The starting design was an 85-residue helical minibinder, modelled against a MarR family protein from Palleronia. Everything said here about structures and binding was computed, not measured.

Target sequence: MTDTAGLAELAELRVALHEMEGSLGLHDMTRNERDVLCAFQYAGAEKGPVSSEAAKSSDLLSSVSHATFHRSLRSLLEKGYVQLAPDHRAKHYVIPSEASPCAR

Starting binder: SRAAREGLHLLLVFERSGGSMKLTPEEAKRIYQAVAYLHASMPNPASARMLEVVRRMFIRKGLITPEDAARLEREGEEEWRRDQQ

In silico complex, binder last:
Amino acid sequence: MTDTAGLAELAELRVALHEMEGSLGLHDMTRNERDVLCAFQYAGAEKGPVSSEAAKSSDLLSSVSHATFHRSLRSLLEKGYVQLAPDHRAKHYVIPSEASPCAR
Amino acid sequence: SRAAREGLHLLLVFERSGGSMKLTPEEAKRIYQAVAYLHASMPNPASARMLEVVRRMFIRKGLITPEDAARLEREGEEEWRRDQQ
């Protein structure tokens, strides 16, 4: 039997998360893009370089294909939410201070 | 705080699972305190709704009591105040 109360609560949570993204200025992010950004943040990209491999290993991205991950990462780069790390070759990224939704 | 960041990460993993992830009471308490921290740091309607939805859901699931929720709200707010110093 479907848990109707649980489905309604999940929908409310998703709406609240979307509204929080708006209040942080993170408009126009897809759900996959949000999850990739959060994976980088959780891995420490606000404090230092994080490899794409480390971010991809997050439980948050367990159902995200390689193609979708890289497409989302490319979009985040184009939008300025992440940057290639200074003094690194490819594959290491940071979240710049002006783009960090959780700069605290 | 690192604890708040970890709790919010766990909330996102739970949301991505479609709510099917089995949370322990301890995990639920960490999530709720983290959402309370977030609300204290950004007291706006969106964070207030998130706190309300998560509280109702976790009480309905028996993961926290109303008394737990009140305590965790105070602890999250206090954690935010400490981080401001």

The binder leaned mainly on two helices. Helix 1 set Glu15 among target Arg14, Arg31 and Arg34, and His9, Leu12 and Val13 around target Leu60. Helix 3 ran along the target's first helix, pairing arginines with its glutamates. Each step edited the best design so far, called the reference, and edits were carried forward only where stated.

Step 1 made p.Leu38Ile in helix 2 and p.Met50Tyr in helix 3. Both old residues touched target Met20, and Met50 also met target Ala16 and Leu17. The binder was predicted to grip far more loosely than the reference. No reliable pose emerged; perhaps tyrosine was too bulky for that patch.

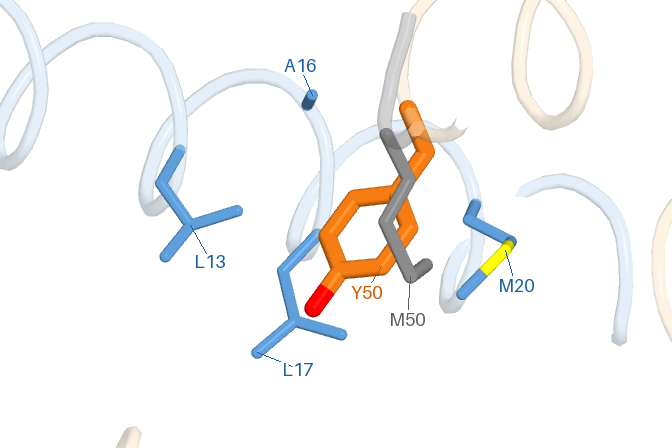
The p.Met50Tyr edit (old side chain gray, new orange) beside target Ala16, Leu17 and Met20 (blue). In every panel, a dashed line is a polar contact in that particular model; some don't hold up in repeat predictions, and the text doesn't count them.

Step 2 paired p.Met42Phe, in a loop resting on target Met20 and Leu24, with p.Trp80Tyr, at a helix 4 site without lasting target contact. According to the model, binding stayed about the same. Phe42 kept the same partners, suggesting that either hydrophobic side chain served.

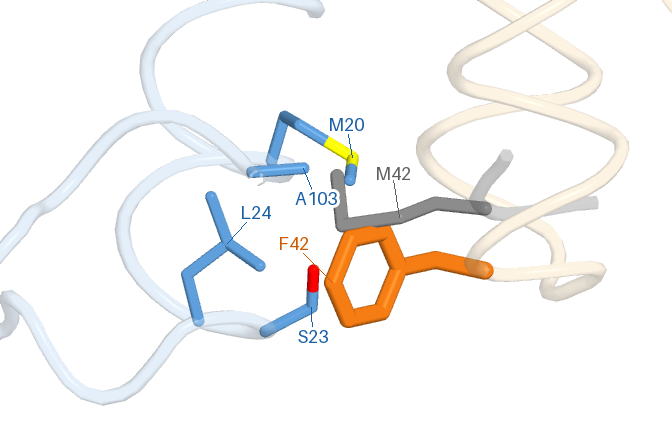
The p.Met42Phe edit beside target Met20 and Leu24.

Step 3 combined p.Glu15Tyr and p.Met57His. Glu15 had formed salt bridges with the target's arginine cluster, while Met57, in helix 3, lay against target Glu9. In silico, affinity fell steeply. The binder could not be placed confidently, plausibly because tyrosine offered the arginines no negative charge.

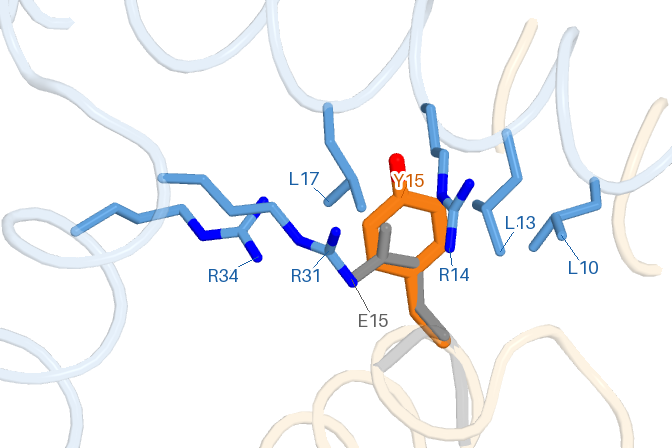
The p.Glu15Tyr edit, overlaid on the reference pose, with target Arg14, Arg31 and Arg34.

Step 4 made p.His9Phe, where histidine touched target Tyr42 and Leu60, and repeated p.Met42Phe. Predicted affinity turned out higher, and this became the reference. Phe9 added target Cys38, although binder Leu12 lost some packing. Since Phe42 had seemed neutral earlier, the likelier cause was a greasier ring at position 9 meeting a hydrophobic surface.

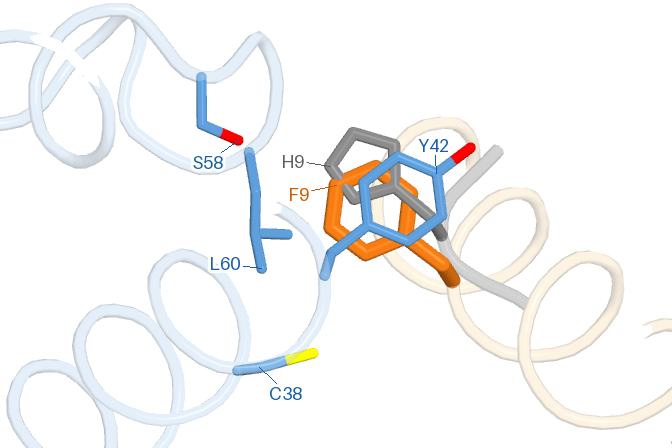
The p.His9Phe edit beside target Cys38, Tyr42 and Leu60.

Step 5 made p.Arg16Leu and p.Lys61Gln. Arg16 had paired with target Asp35 but sat against the like-charged target Arg31; Lys61, in helix 3, had no regular partner. The mutant was expected to bind more avidly, and both edits were kept. Leu16 lay against target Asp35 and Leu60, and the pose shifted, taking binder Phe9 to target Leu37 and Gln41. Relief of charge repulsion may have helped.

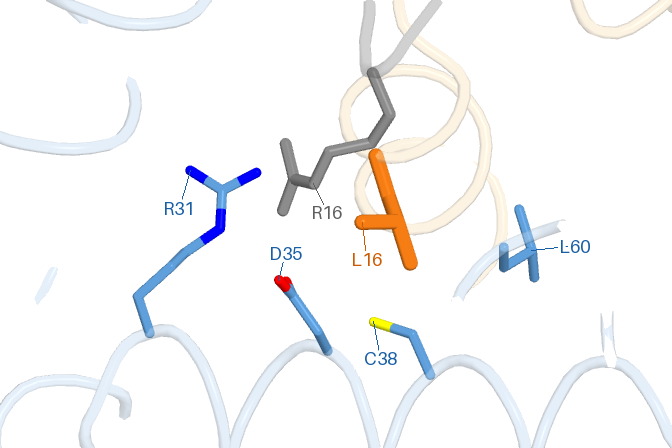
The p.Arg16Leu edit beside target Arg31, Asp35 and Leu60.

Step 6 made p.Glu15Phe at the target's arginine cluster and p.Phe42His, where phenylalanine now touched target Met20 and Ser23. The modelled grip was far looser. No dependable pose remained, consistent with lost salt bridges, though the more polar loop could have contributed.

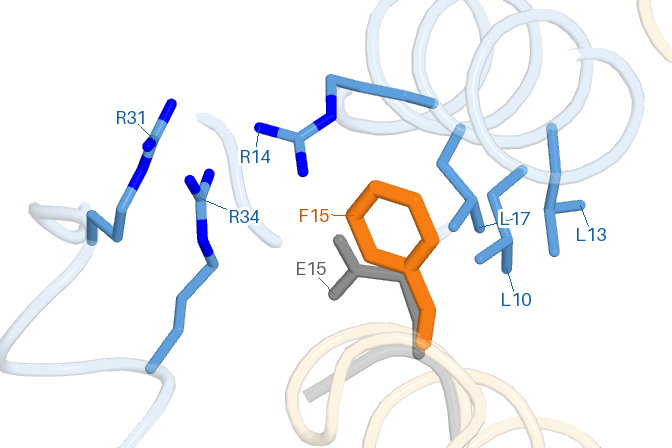
The p.Glu15Phe edit beside target Arg14, Arg31 and Arg34.

Step 7 made p.Ser17Val, at a helix 1 site grazing target Leu60, and p.Met50Leu, over target Ala16, Leu17 and Met20. According to the model, binding decreased. Val17 stayed marginal and Leu50 lost target Met20, so branched leucine may have lacked methionine's reach.

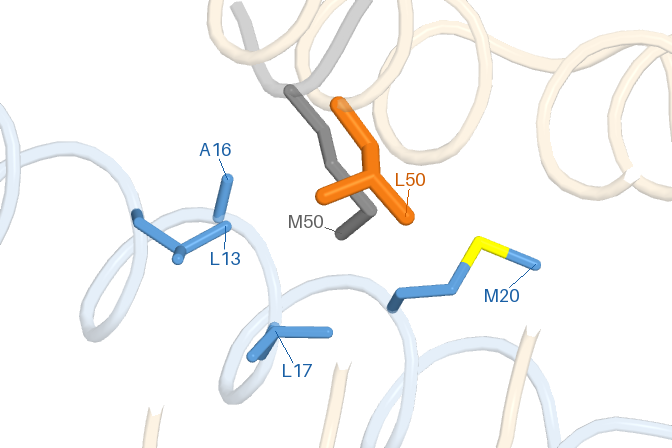
The p.Met50Leu edit beside target Ala16, Leu17 and Met20.

Step 8 made p.Val54Asn and p.Gln61Arg in helix 3. Val54 had only brushed target Leu13, and Gln61 had no lasting contact. In silico, affinity rose, giving a new reference. Asn54 remained peripheral, whereas Arg61 formed a salt bridge with target Glu9, probably improving the charge match along that acidic helix.

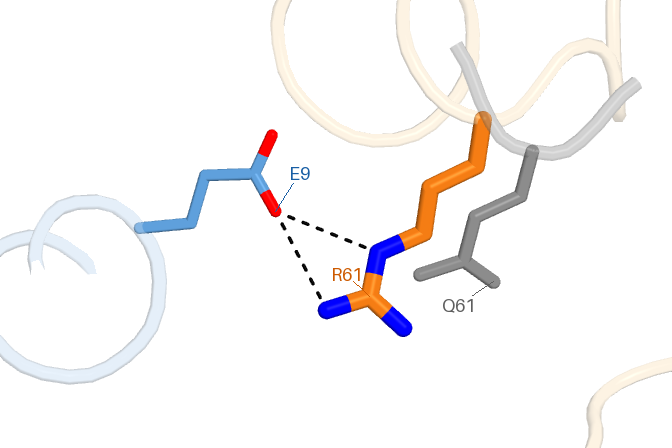
The p.Gln61Arg edit beside target Glu9.

Step 9 made p.Arg49Leu and p.Met57Tyr in helix 3, where Arg49 paired with target Glu19 and Met57 touched target Glu9. Computed affinity turned out much lower, with no trustworthy pose. Leucine could not keep the salt bridge, and tyrosine may have fitted poorly.

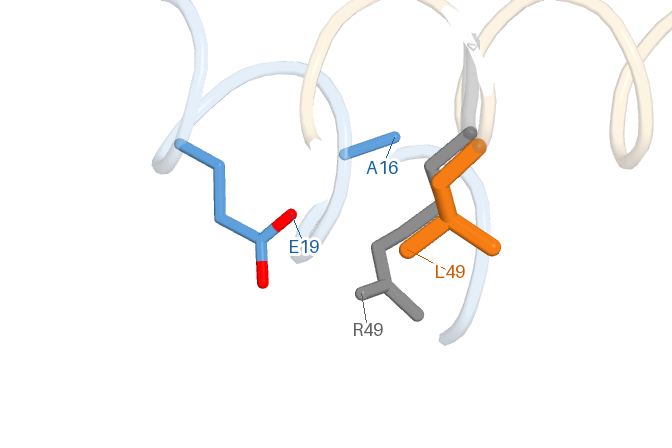
The p.Arg49Leu edit, overlaid on the reference pose, with target Ala16 and Glu19.

Step 10 made p.Phe9Ser and p.Leu12Ala. Phe9's neighbours included target Leu37, Gln41 and Pro101, while Leu12 touched target Leu17, Leu26 and Cys38. The mutant was predicted to bind far less avidly. It found no convincing position, presumably because shrinking both side chains hollowed out the hydrophobic contact.

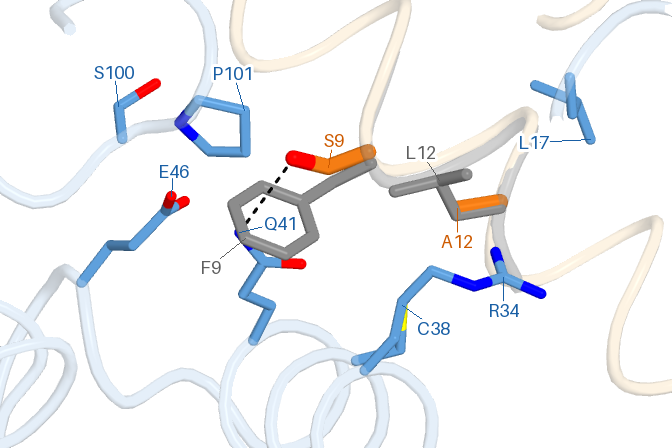
The p.Phe9Ser and p.Leu12Ala edits beside target Leu17, Cys38, Gln41 and Pro101.

Step 11 made p.Leu8Trp, where helix 1 touched target Cys102, and p.Arg49Trp, at the bridge to target Glu19. The predicted grip was looser. Trp8 reached target Leu17 and Met20, and Trp49 spread along the target helix, hydrogen-bonding to its Glu12. The new packing apparently did not repay the lost salt bridge or the cost of housing bulky rings.

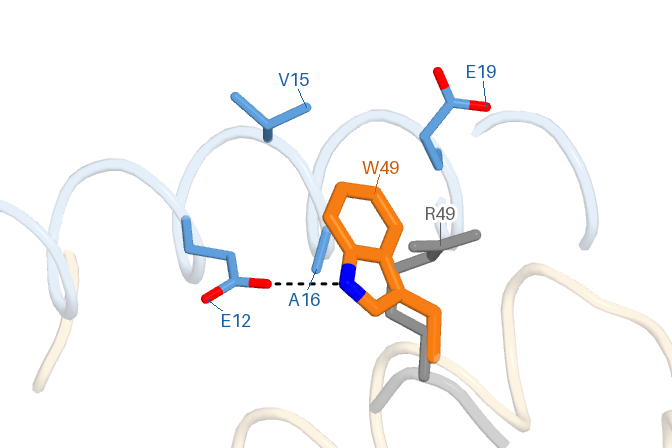
The p.Arg49Trp edit beside target Glu12, Val15, Ala16 and Glu19.

Step 12 made p.Arg2Gln, p.Ala4Pro and p.Leu8Val in helix 1. Arg2 had grazed target Lys47, Ala4 had no steady partner, and Leu8 touched target Cys102. According to the model, binding increased, and all three were kept. Gln2 and Pro4 made only glancing contacts, while Val8 nestled against target Leu24, Pro101 and Cys102. Compact valine may have suited the target's tail, though its effect was not isolated.

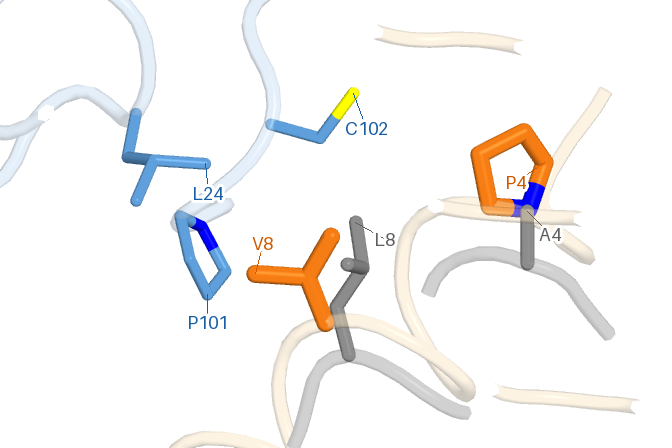
The p.Leu8Val and p.Ala4Pro edits beside target Leu24, Pro101 and Cys102.

Step 13 made p.Glu15Gln, facing the target arginines, and p.Gly19Trp, in a loop skimming target Leu10. In silico, affinity dropped sharply, and the pose became uncertain. Glutamine has glutamate's shape without its charge, again implicating the salt bridges, although replacing a flexible glycine could also have hurt.

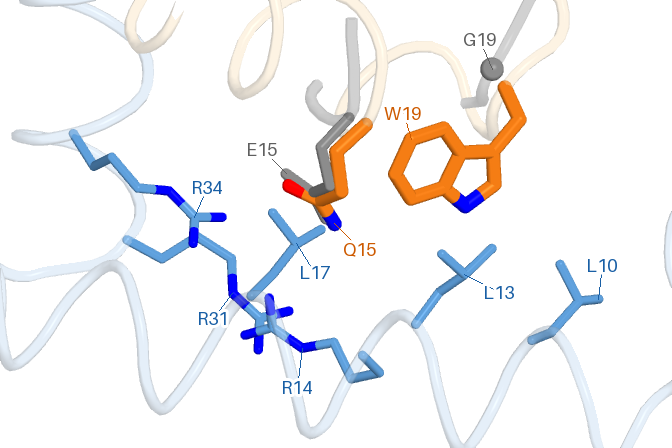
The p.Glu15Gln and p.Gly19Trp edits beside target Leu10, Arg14, Arg31 and Arg34.

Step 14 restored two starting residues with p.Phe9His and p.Leu16Arg. Phe9 had touched target Leu37, Gln41, Glu46 and Pro101, and Leu16 target Asp35 and Leu60. Predicted affinity turned out far lower. The pose shifted: His9 met target Tyr42, Arg16 regained target Asp35 close to target Arg31, and binder Arg5 lost its contacts with target Ser97 and Ser100. Renewed repulsion and poorer packing were the likely costs.

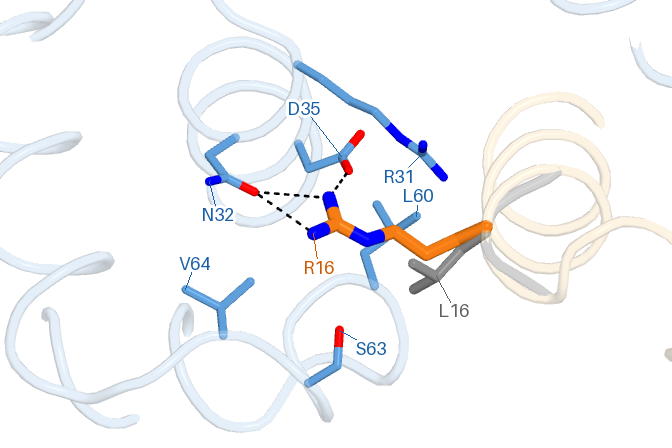
The p.Leu16Arg edit, with the reference overlaid on the variant's pose, beside target Arg31, Asn32 and Asp35.

Step 15 made p.Gln2Met, where glutamine brushed target Ser97, and p.Phe9Ile, in the site lined by target Leu37, Gln41, Glu46 and Pro101. The mutant was expected to bind much less avidly. Met2 had no stable contact and Ile9 kept only target Gln41, suggesting that hydrophobicity could not substitute for a broad ring.

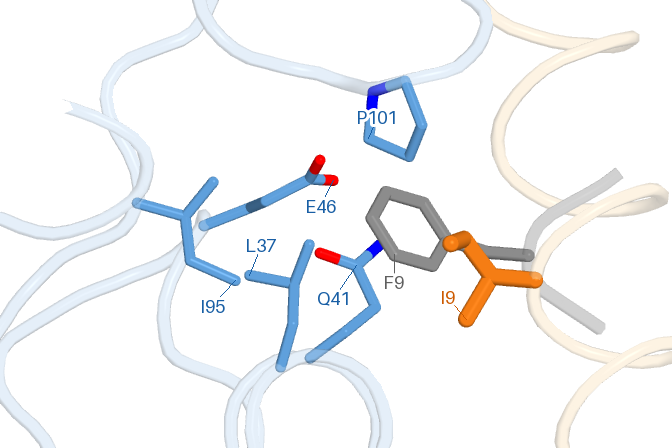
The p.Phe9Ile edit beside target Leu37, Gln41, Glu46 and Pro101.

Step 16 made p.Pro4Leu, p.Arg49Leu and p.Val53Ala. Pro4 had grazed target Cys102, Arg49 bridged to target Glu19, and Val53 touched target Glu12 and Leu13. The modelled grip was far looser, without a credible pose. Helix 3 may have suffered from losing charge and packing together.

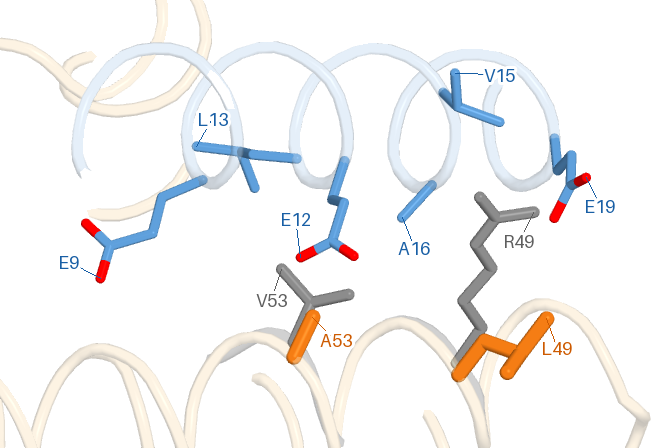
The p.Arg49Leu and p.Val53Ala edits, overlaid on the reference pose, with target Glu12, Leu13 and Glu19.

Step 17 made p.Val13Arg, where valine touched target Cys38, Tyr42 and Leu60, and p.Met57Tyr, over target Glu9. According to the model, binding decreased greatly. No clear pose emerged; forcing a long, charged side chain into a hydrophobic patch was a plausible cause, as was the tyrosine.

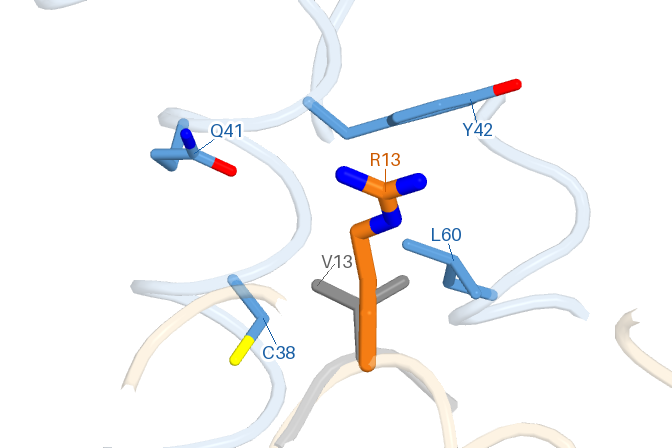
The p.Val13Arg edit beside target Cys38, Tyr42 and Leu60.

Step 18 made p.Glu15His, at the target's arginine cluster, and p.Met21Phe, in a loop touching target Tyr42. In silico, affinity fell heavily, and the binder could not be reliably placed. Histidine presumably could not replace the negative charge, though the loop edit was not tested alone.

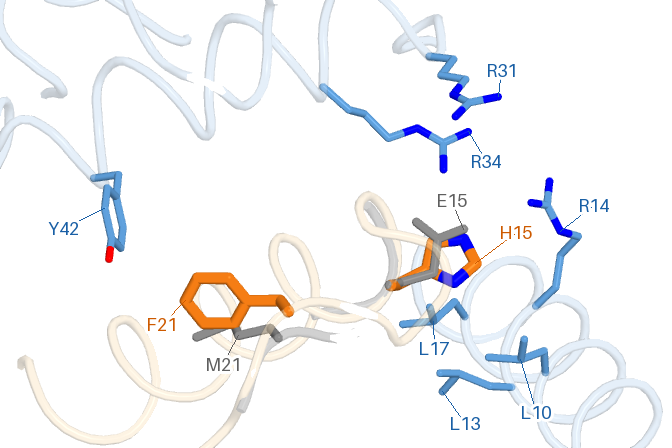
The p.Glu15His and p.Met21Phe edits beside target Arg14, Arg31, Arg34 and Tyr42.

The best design was therefore that of step 12, with a confidently modelled interface and far better predicted binding than the start. It carried p.Arg2Gln, p.Ala4Pro, p.Leu8Val, p.His9Phe, p.Arg16Leu, p.Met42Phe, p.Val54Asn and p.Lys61Arg.

Final binder: SQAPREGVFLLLVFELSGGSMKLTPEEAKRIYQAVAYLHASFPNPASARMLEVNRRMFIRRGLITPEDAARLEREGEEEWRRDQQ

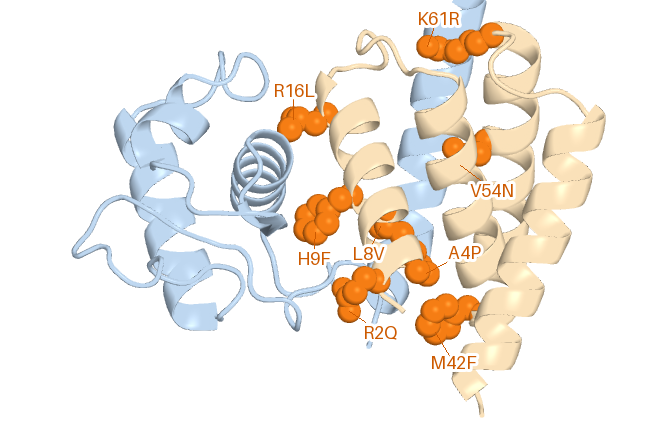
The final complex, with the target pale blue, the binder pale orange and side chains changed from the start as orange spheres.

Because edits always came in groups, lessons about single positions remain inferences. On binder helix 1, the predictions favored a hydrophobic face: compact valine at 8, phenylalanine at 9, leucine at 12, valine at 13, and leucine rather than arginine at 16. Charged anchors flanked it, with Arg5 holding target Glu46 and the target's tail, and Glu15 meeting the target's arginine cluster. On helix 3, they favored arginines at 49, 56, 60 and 61 opposite the target's glutamates, with valine at 53 and flexible methionines at 50 and 57. Loop position 42 accepted methionine or phenylalanine. The predictions argued against removing the charge at 15 or 49, shrinking 9, 12 or 53, putting arginine at 13 or 16, and placing rings at 50 or 57.